The target was a bacterial DUF2750 domain-containing protein. Its site combined helices, loops and a little strand, with acidic side chains alongside hydrophobic ones.

Target sequence: MKKQNIQNSSYLQRERNFLSTITSEDTFQVIIGNDGSSTLLLWQDEYYMESYLNSCKTPIRLNKVDTVYFLKWMKENHQEMNYAIHPAFGQESPKLSTKELSEKIIEKMESDGDFYDTLRANNLL

Starting antibody Fv: VH: EVQLVQSGAEVKKPGSSVKVSCKASGGSVSILIISWVRQAPGQGLEWMGGIIFSYGTANYAQKFQGRVTITADESTSTAYMELSSLRSEDTAVYYCARSTLNNSYGLGSWGQGTLVTVSS VL: NFMLTQPHSVSESPGKTVTISCTRSSGNINSGNFYWYQQRPGSAPTTVIYRGTYRASGVPDRFSGSIDSSSNSASLTISGLKTEDEADYYCQSYDKSLRTFVFGGGTKLTVL

Predicted structure:
Amino acid sequence: MKKQNIQNSSYLQRERNFLSTITSEDTFQVIIGNDGSSTLLLWQDEYYMESYLNSCKTPIRLNKVDTVYFLKWMKENHQEMNYAIHPAFGQESPKLSTKELSEKIIEKMESDGDFYDTLRANNLL
Amino acid sequence: EVQLVQSGAEVKKPGSSVKVSCKASGGSVSILIISWVRQAPGQGLEWMGGIIFSYGTANYAQKFQGRVTITADESTSTAYMELSSLRSEDTAVYYCARSTLNNSYGLGSWGQGTLVTVSS
Amino acid sequence: NFMLTQPHSVSESPGKTVTISCTRSSGNINSGNFYWYQQRPGSAPTTVIYRGTYRASGVPDRFSGSIDSSSNSASLTISGLKTEDEADYYCQSYDKSLRTFVFGGGTKLTVL
Repeated sequence: MKKQNIQNSSYLQRERNFLSTITSEDTFQVIIGNDGSSTLLLWQDEYYMESYLNSCKTPIRLNKVDTVYFLKWMKENHQEMNYAIHPAFGQESPKLSTKELSEKIIEKMESDGDFYDTLRANNLL
Repeated sequence: EVQLVQSGAEVKKPGSSVKVSCKASGGSVSILIISWVRQAPGQGLEWMGGIIFSYGTANYAQKFQGRVTITADESTSTAYMELSSLRSEDTAVYYCARSTLNNSYGLGSWGQGTLVTVSS
Repeated sequence: NFMLTQPHSVSESPGKTVTISCTRSSGNINSGNFYWYQQRPGSAPTTVIYRGTYRASGVPDRFSGSIDSSSNSASLTISGLKTEDEADYYCQSYDKSLRTFVFGGGTKLTVL
């Protein structure tokens, strides 16, 4: 599937692609953009992040972290943050709470079957 | 692709300890799990335990609880297995093997093996 | 708490098909945690089937895995046997209650 097709898709399709990508063995990472607001911007791939930045004039500080570290960080340090999954310029990007985002990632892990059980069994979630 | 390279063969006396290393290269350590599996001469495979690198959390097979310690050094991408109070029946080839957080119920890449011989 | 039982040995001629069984003693078999390993003499094991039915990278498509819920067993099928397939084969599953890997006893495949 071409990345441009995902970039131009509905929010639901972008969210679905984000969740599957950040929990994939191949990429298992999330890109975090901080523009100084209380909402963190999230991308699954540099292509989508760069597409957004090319249209955005606001300075954005970027970090790339693994998905397990991101889950741990969200639960320990940033209860009051909001998150925007795969924002696309000119399209709606709902803001998710820490609880809402964490639950979506955990549900995706649980549907894949393995590592949610492993992390829970080791008291890592 | 992840490659696993283990430390060299060891000859040990009964009652001593052995520490085998397993260096992983070519992958992300954030999702890395290293298991230790041994094989006595002419015998099958026996899982000893494993470690999740990003959390430093080890799990052990009941048979080895109290004698085995598994650790990891994220900065060098290296896992270690230490087996104490060695006996002659601990003579075996010791393998490390890789899995990941999202495919954690089985093993992917395997190290070359380390022969540990316990003799008086 | 379960055991995995494999035949001790199987043999077959080049070009033929062999099936190696792996039977779980208690509890229902689950394809999501069933793996097969090949070990040639003097070598480390290599993974050939993961999650019951998927071939590992570089494994020929003549290797296939399957699950049979009615007999509570997994099978490794090797078609078009070659002499290079002569090896020991181990099945493996995971015991969630003990957090441990469970291996079958291994099957020696001889290609005559």

None of these binders was made or tested, so all structures and binding effects are predictions. Binder residues carry H: or L: for the heavy or light chain, and target residues have no prefix. Numbering runs sequentially along each chain rather than by an antibody scheme. Each design was built from and compared with the template, the best design up to that point.

## Design 1: H:55 and H:104

Changing Y to D at position H:55 and S to K at position H:104 reduced predicted binding. H:Y55 had rested against V68, K72, L119 and L124, while H:S104 had hydrogen-bonded to D114 and T118. The variant could not be placed reliably. A carboxylate may have suited the largely hydrophobic patch poorly, or lysine may have crowded the serine's space.

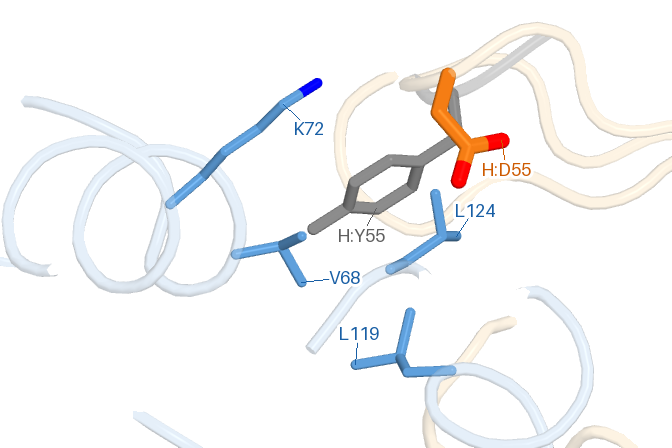
Y to D at H:55, laid onto the template's pose, with the old side chain gray, the new one orange and target residues V68, K72, L119 and L124 blue. The close-ups each come from a single predicted structure, whose polar contacts are dashed; a bond that most other predictions lack is treated as absent in the text.

## Design 2: H:57 and H:102

With T to N at position H:57 and N to K at position H:102, the design ranked far higher. H:N57 kept the threonine's contact with N122, added a hydrogen bond to it and reached L124. H:K102 exchanged packing against E25 and F115 for a backbone-to-backbone hydrogen bond with D114. The first heavy-chain loop also gained contacts with E25 and F115, although some contacts elsewhere were lost.

The longer amide and a positive charge near an acidic loop could both have helped, but their effects were not separated. Both changes entered the template.

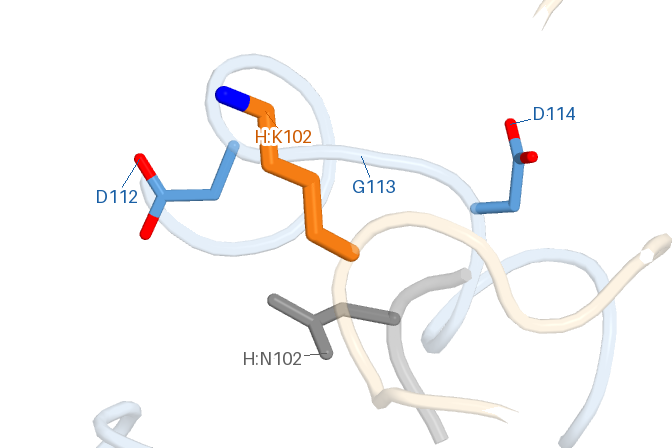
N to K at H:102 near D112, G113 and D114, with the old binder laid onto the new pose.

## Design 3: H:102 and L:99

A reversal of K to N at position H:102, paired with R to K at position L:99, was predicted to diminish binding. H:N102 kept the backbone bond to D114 and touched F115, and L:K99 preserved the arginine's bond to the A121 backbone. However, the first heavy-chain loop lost the contacts it had just gained. This was consistent with a benefit from H:K102, though the light-chain change could also have been responsible.

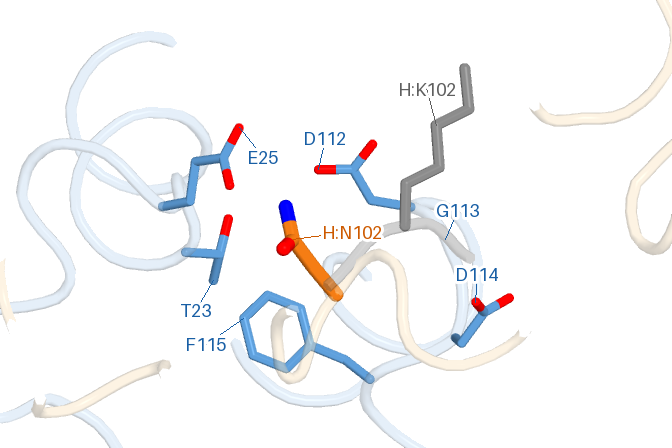
K to N at H:102, shown with E25, D112, D114 and F115.

## Design 4: H:101

On its own, L to K at position H:101 was predicted to be harmful. Lysine retained the leucine's packing against E25, F28 and F115 and its backbone hydrogen bonds, and added a bond to the T23 backbone. The contacts alone did not explain the decline. Holding a charge beside the phenylalanines, partly away from water, may have cost more than the new bond returned.

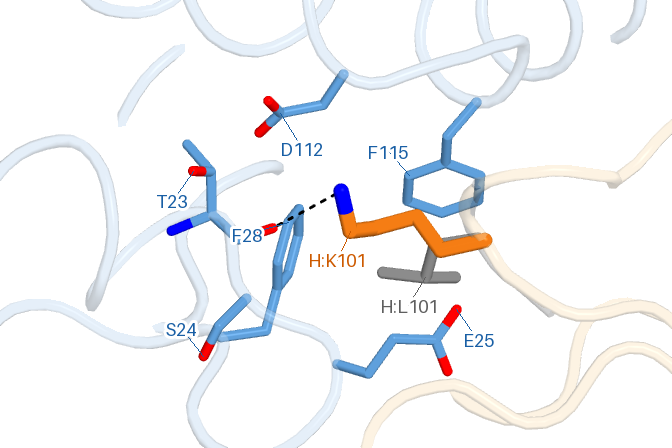
L to K at H:101 among T23, E25, F28 and F115.

## Design 5: H:98

Predicted binding was greatly reduced by R to A at position H:98. The arginine had formed a salt bridge with E25, whereas alanine made no lasting target contact. The pose shifted, separating H:V29 and H:S30 from E25 and removing the packing of H:Y55 against D66, while L:Y35 gained a bond to D114. The arginine probably helped orient this template.

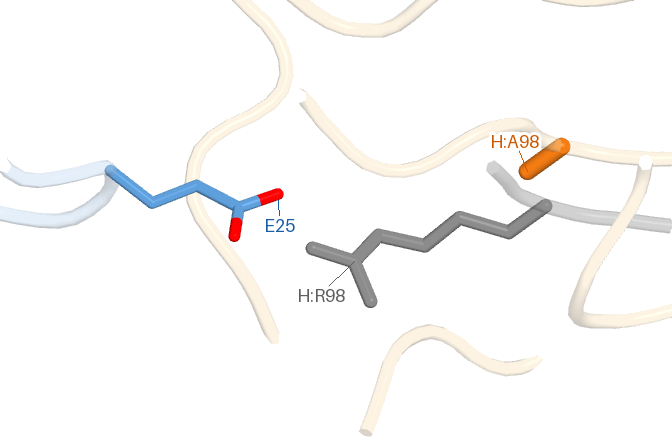
R to A at H:98, shown with E25.

## Design 6: H:28 and H:30

Together, S to R at position H:28 and S to G at position H:30 left predicted binding essentially unchanged. H:R28 lay against D26, which the serine had only grazed. H:G30 lost the hydrogen bonds to the backbones of E25 and F28. Either the gain offset the losses or these contacts contributed little. Neither change was kept.

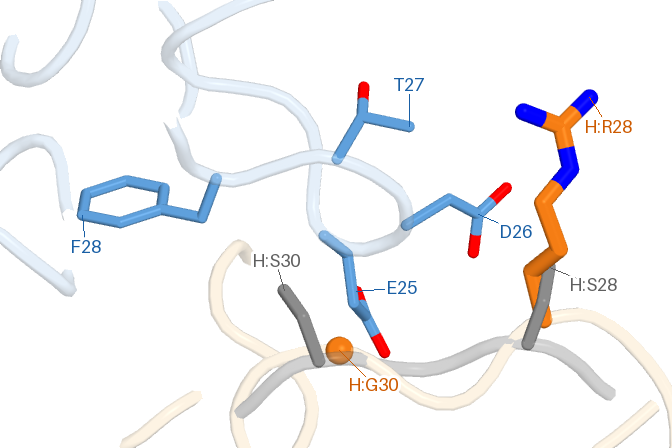
S to R at H:28 and S to G at H:30 beside E25, D26, T27 and F28.

## Design 7: H:30

The change of S to H at position H:30 was predicted to be harmless, with no clear gain. Histidine gave up the serine's bonds to E25 and F28 and instead leaned on D66 and hydrogen-bonded to it. One polar attachment apparently served about as well as another, and the template kept its serine.

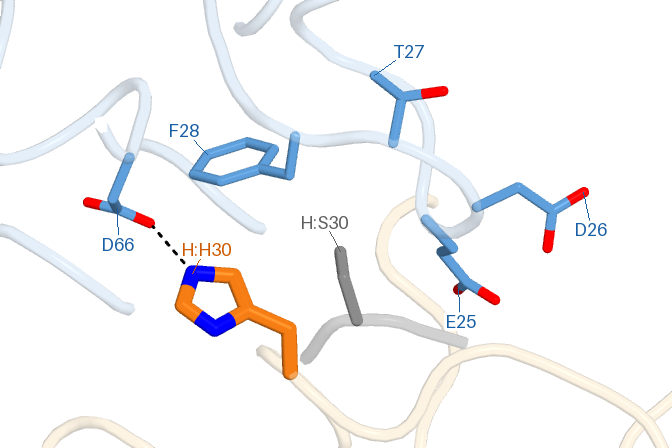
S to H at H:30, shown with E25, F28 and D66.

## Design 8: H:101 and L:35

The design carrying L to I at position H:101 and Y to K at position L:35 was expected to be a much weaker binder. H:L101 had fitted against E25, F28 and F115, while L:Y35 had only brushed D114. No dependable pose emerged for the variant. Isoleucine branches closer to the backbone and may have distorted the loop, but losing the tyrosine could equally have disturbed the binder's own packing.

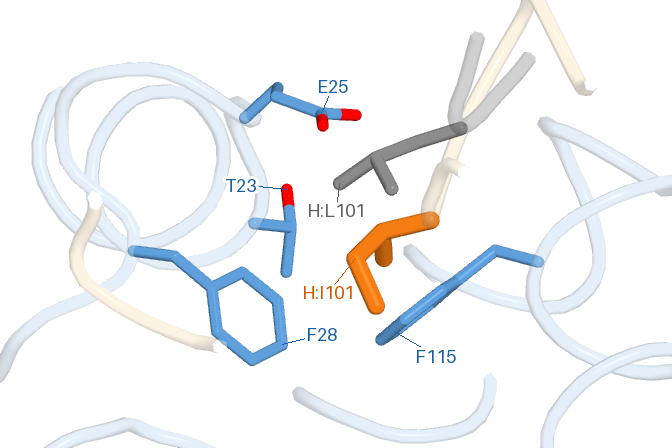
L to I at H:101, shown with T23, E25, F28 and F115.

## Design 9: L:94 and L:99

Combining Y to N at position L:94 with R to H at position L:99 gave a design that ranked lower. The tyrosine's faint contact with N122 disappeared. L:H99 still touched A121 but lacked the arginine's hydrogen bond to its backbone, and H:N57 parted from L124. The shorter side chains may have supported this end of the interface less well, though neither was examined alone.

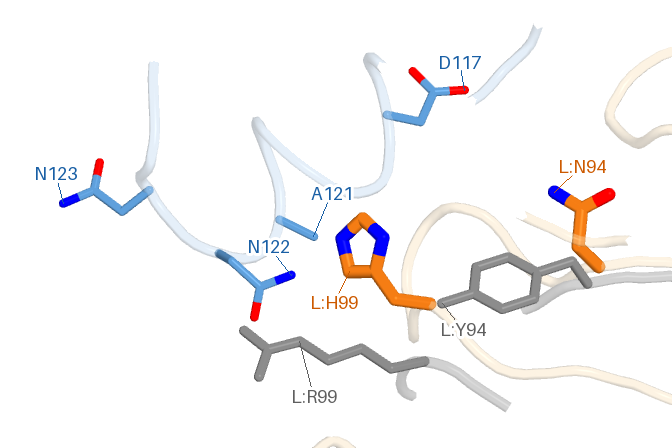
Y to N at L:94 and R to H at L:99 near D117, A121, N122 and N123.

## Design 10: H:55 and H:101

Y to D at position H:55 with L to K at position H:101 was predicted to diminish binding sharply. In the template, H:Y55 hydrogen-bonded to D66 and covered V68, L119 and L124, while H:L101 met F28 and F115. The variant's placement was too uncertain to assign contacts. Since the lysine alone had done less damage in design 4, the aspartate probably added to the harm by removing a ring and bringing negative charge toward D66.

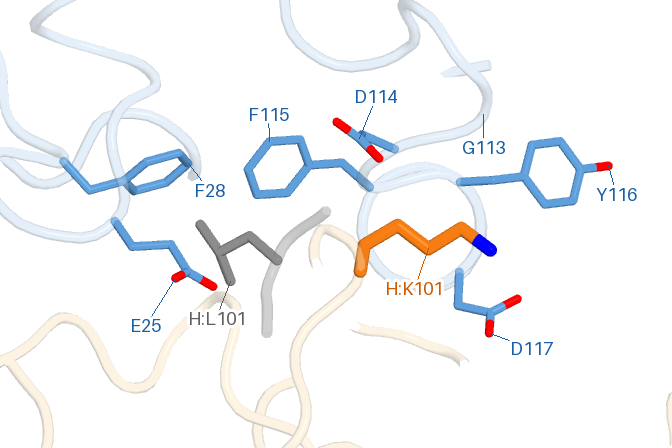
L to K at H:101, shown with E25, F28, D114 and F115.

## Design 11: H:106

Predicted binding improved with G to V at position H:106. Neither residue made steady contact with the target, so the effect seemed indirect. H:I31 gained contact with E25, H:I52 returned to N122, and H:N57 bonded to the N122 backbone. In exchange, H:S30 lost its backbone bond to E25, H:I33 left F115 and H:Y55 left L119.

Valine permits fewer backbone conformations than glycine and may have steadied the third heavy-chain loop. This design became the template.

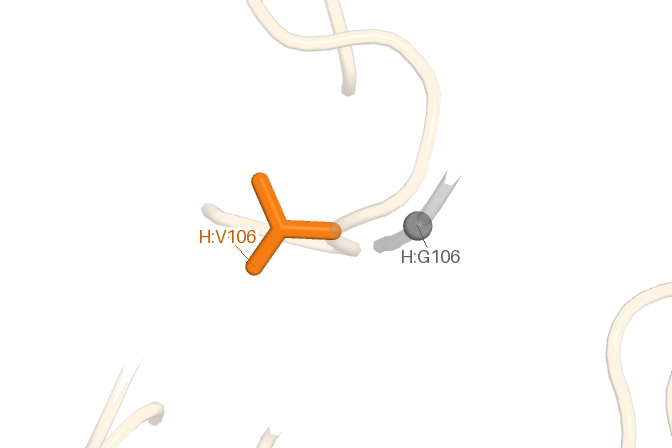
G to V at H:106, with no target residue close enough to be drawn.

## Design 12: H:98 and L:99

After R to N at position H:98 and R to L at position L:99, the design ranked about level with the template. H:N98 lost the salt bridge to E25, and L:L99 lost a hydrogen bond to N122, only skimming that residue and A121. A new bond from H:N59 to N122 may have compensated in part. The salt bridge thus appeared dispensable in this combination, but neither change was carried forward.

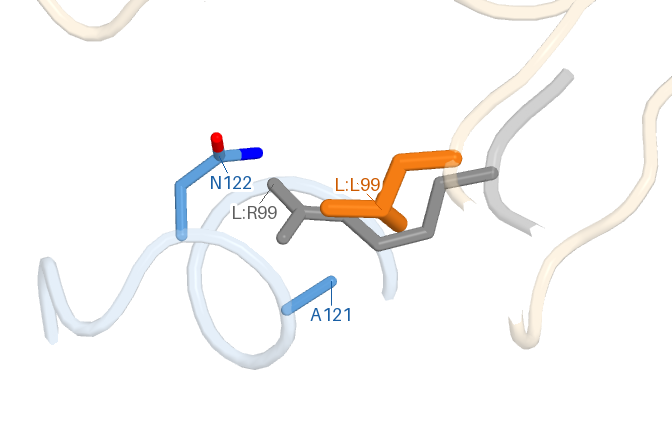
R to L at L:99 beside A121 and N122.

## Design 13: H:30

S to K at position H:30 made little difference to predicted binding. Where serine had scarcely reached F28, lysine settled against it and formed a salt bridge with D66. Elsewhere, H:K102 gained contacts with T23 and D112, but H:T100 let go of E25 and H:L101 of F28. These shifts may have cancelled out, and the template stayed as it was.

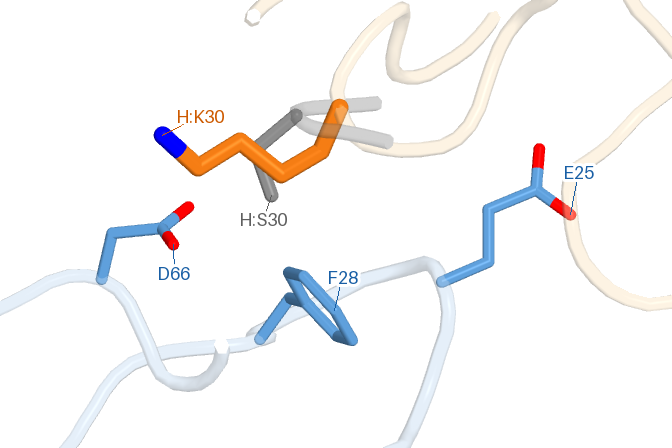
S to K at H:30, shown with E25, F28 and D66.

## Design 14: H:98

A weaker binder was expected from R to Y at position H:98. Tyrosine lost the E25 salt bridge and found no stable target contact of its own, although H:K102 gained one with D112. Lost charge pairing was a plausible cause but an incomplete one, given design 12. The replacement's shape or the accompanying residues probably mattered too.

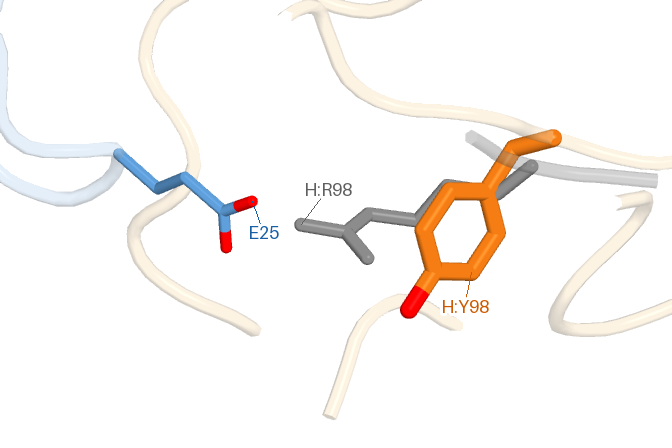
R to Y at H:98, shown with E25.

## Design 15: H:105

Changing Y to G at position H:105 reduced predicted binding. The ring had pressed against D114, which glycine hardly reached. H:S104 and L:K96 made new polar contacts with D114, but H:S104 lost its packing against T118, as did H:Y55 against D66 and Y69. Glycine may have loosened the loop as well as removing contact surface.

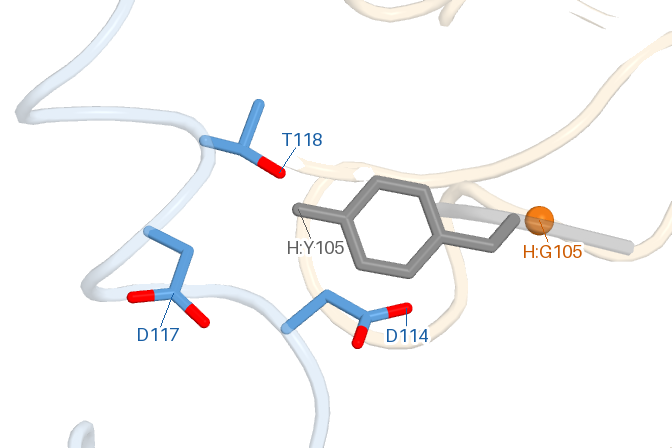
Y to G at H:105 near D114, D117 and T118.

## The resulting binder

Design 11 was the best overall and ranked far higher than the start, with moderate confidence in its predicted interface. It carried T to N at position H:57, N to K at position H:102 and G to V at position H:106.

Final Fv: VH: EVQLVQSGAEVKKPGSSVKVSCKASGGSVSILIISWVRQAPGQGLEWMGGIIFSYGNANYAQKFQGRVTITADESTSTAYMELSSLRSEDTAVYYCARSTLKNSYVLGSWGQGTLVTVSS VL: NFMLTQPHSVSESPGKTVTISCTRSSGNINSGNFYWYQQRPGSAPTTVIYRGTYRASGVPDRFSGSIDSSSNSASLTISGLKTEDEADYYCQSYDKSLRTFVFGGGTKLTVL

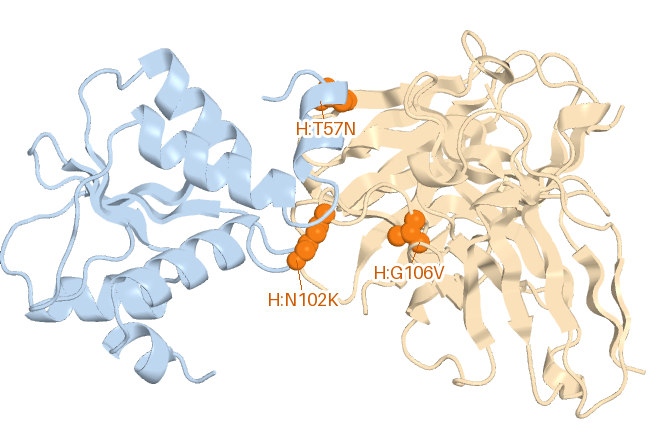
The whole final complex, with the target pale blue, the binder pale orange and side chains that differ from the start as orange spheres.

## What the predictions favored

The predictions favored hydrophobic anchors surrounded by polar and positive groups. The anchors were an aromatic H:Y55 against D66, V68, Y69 and L124, and an aliphatic H:L101 against F28, F115 and L119. Among the basic residues, H:R98 paired with E25, H:K102 with D112, L:R51 with D114 and L:K96 with D117, although the last two were never varied. Hydrogen bonds tied H:N57 and L:R99 to N122, H:T100 and H:N103 to E25, and the small H:S104 to T118. Tyrosine at H:105 and valine at H:106 were each preferred to glycine.

The predictions argued against charge at either anchor and against alanine or tyrosine at H:98. Even isoleucine at H:101 warranted caution, though it appeared only alongside another change. H:30 tolerated varied side chains, but a new hydrogen bond or salt bridge there brought no net predicted gain.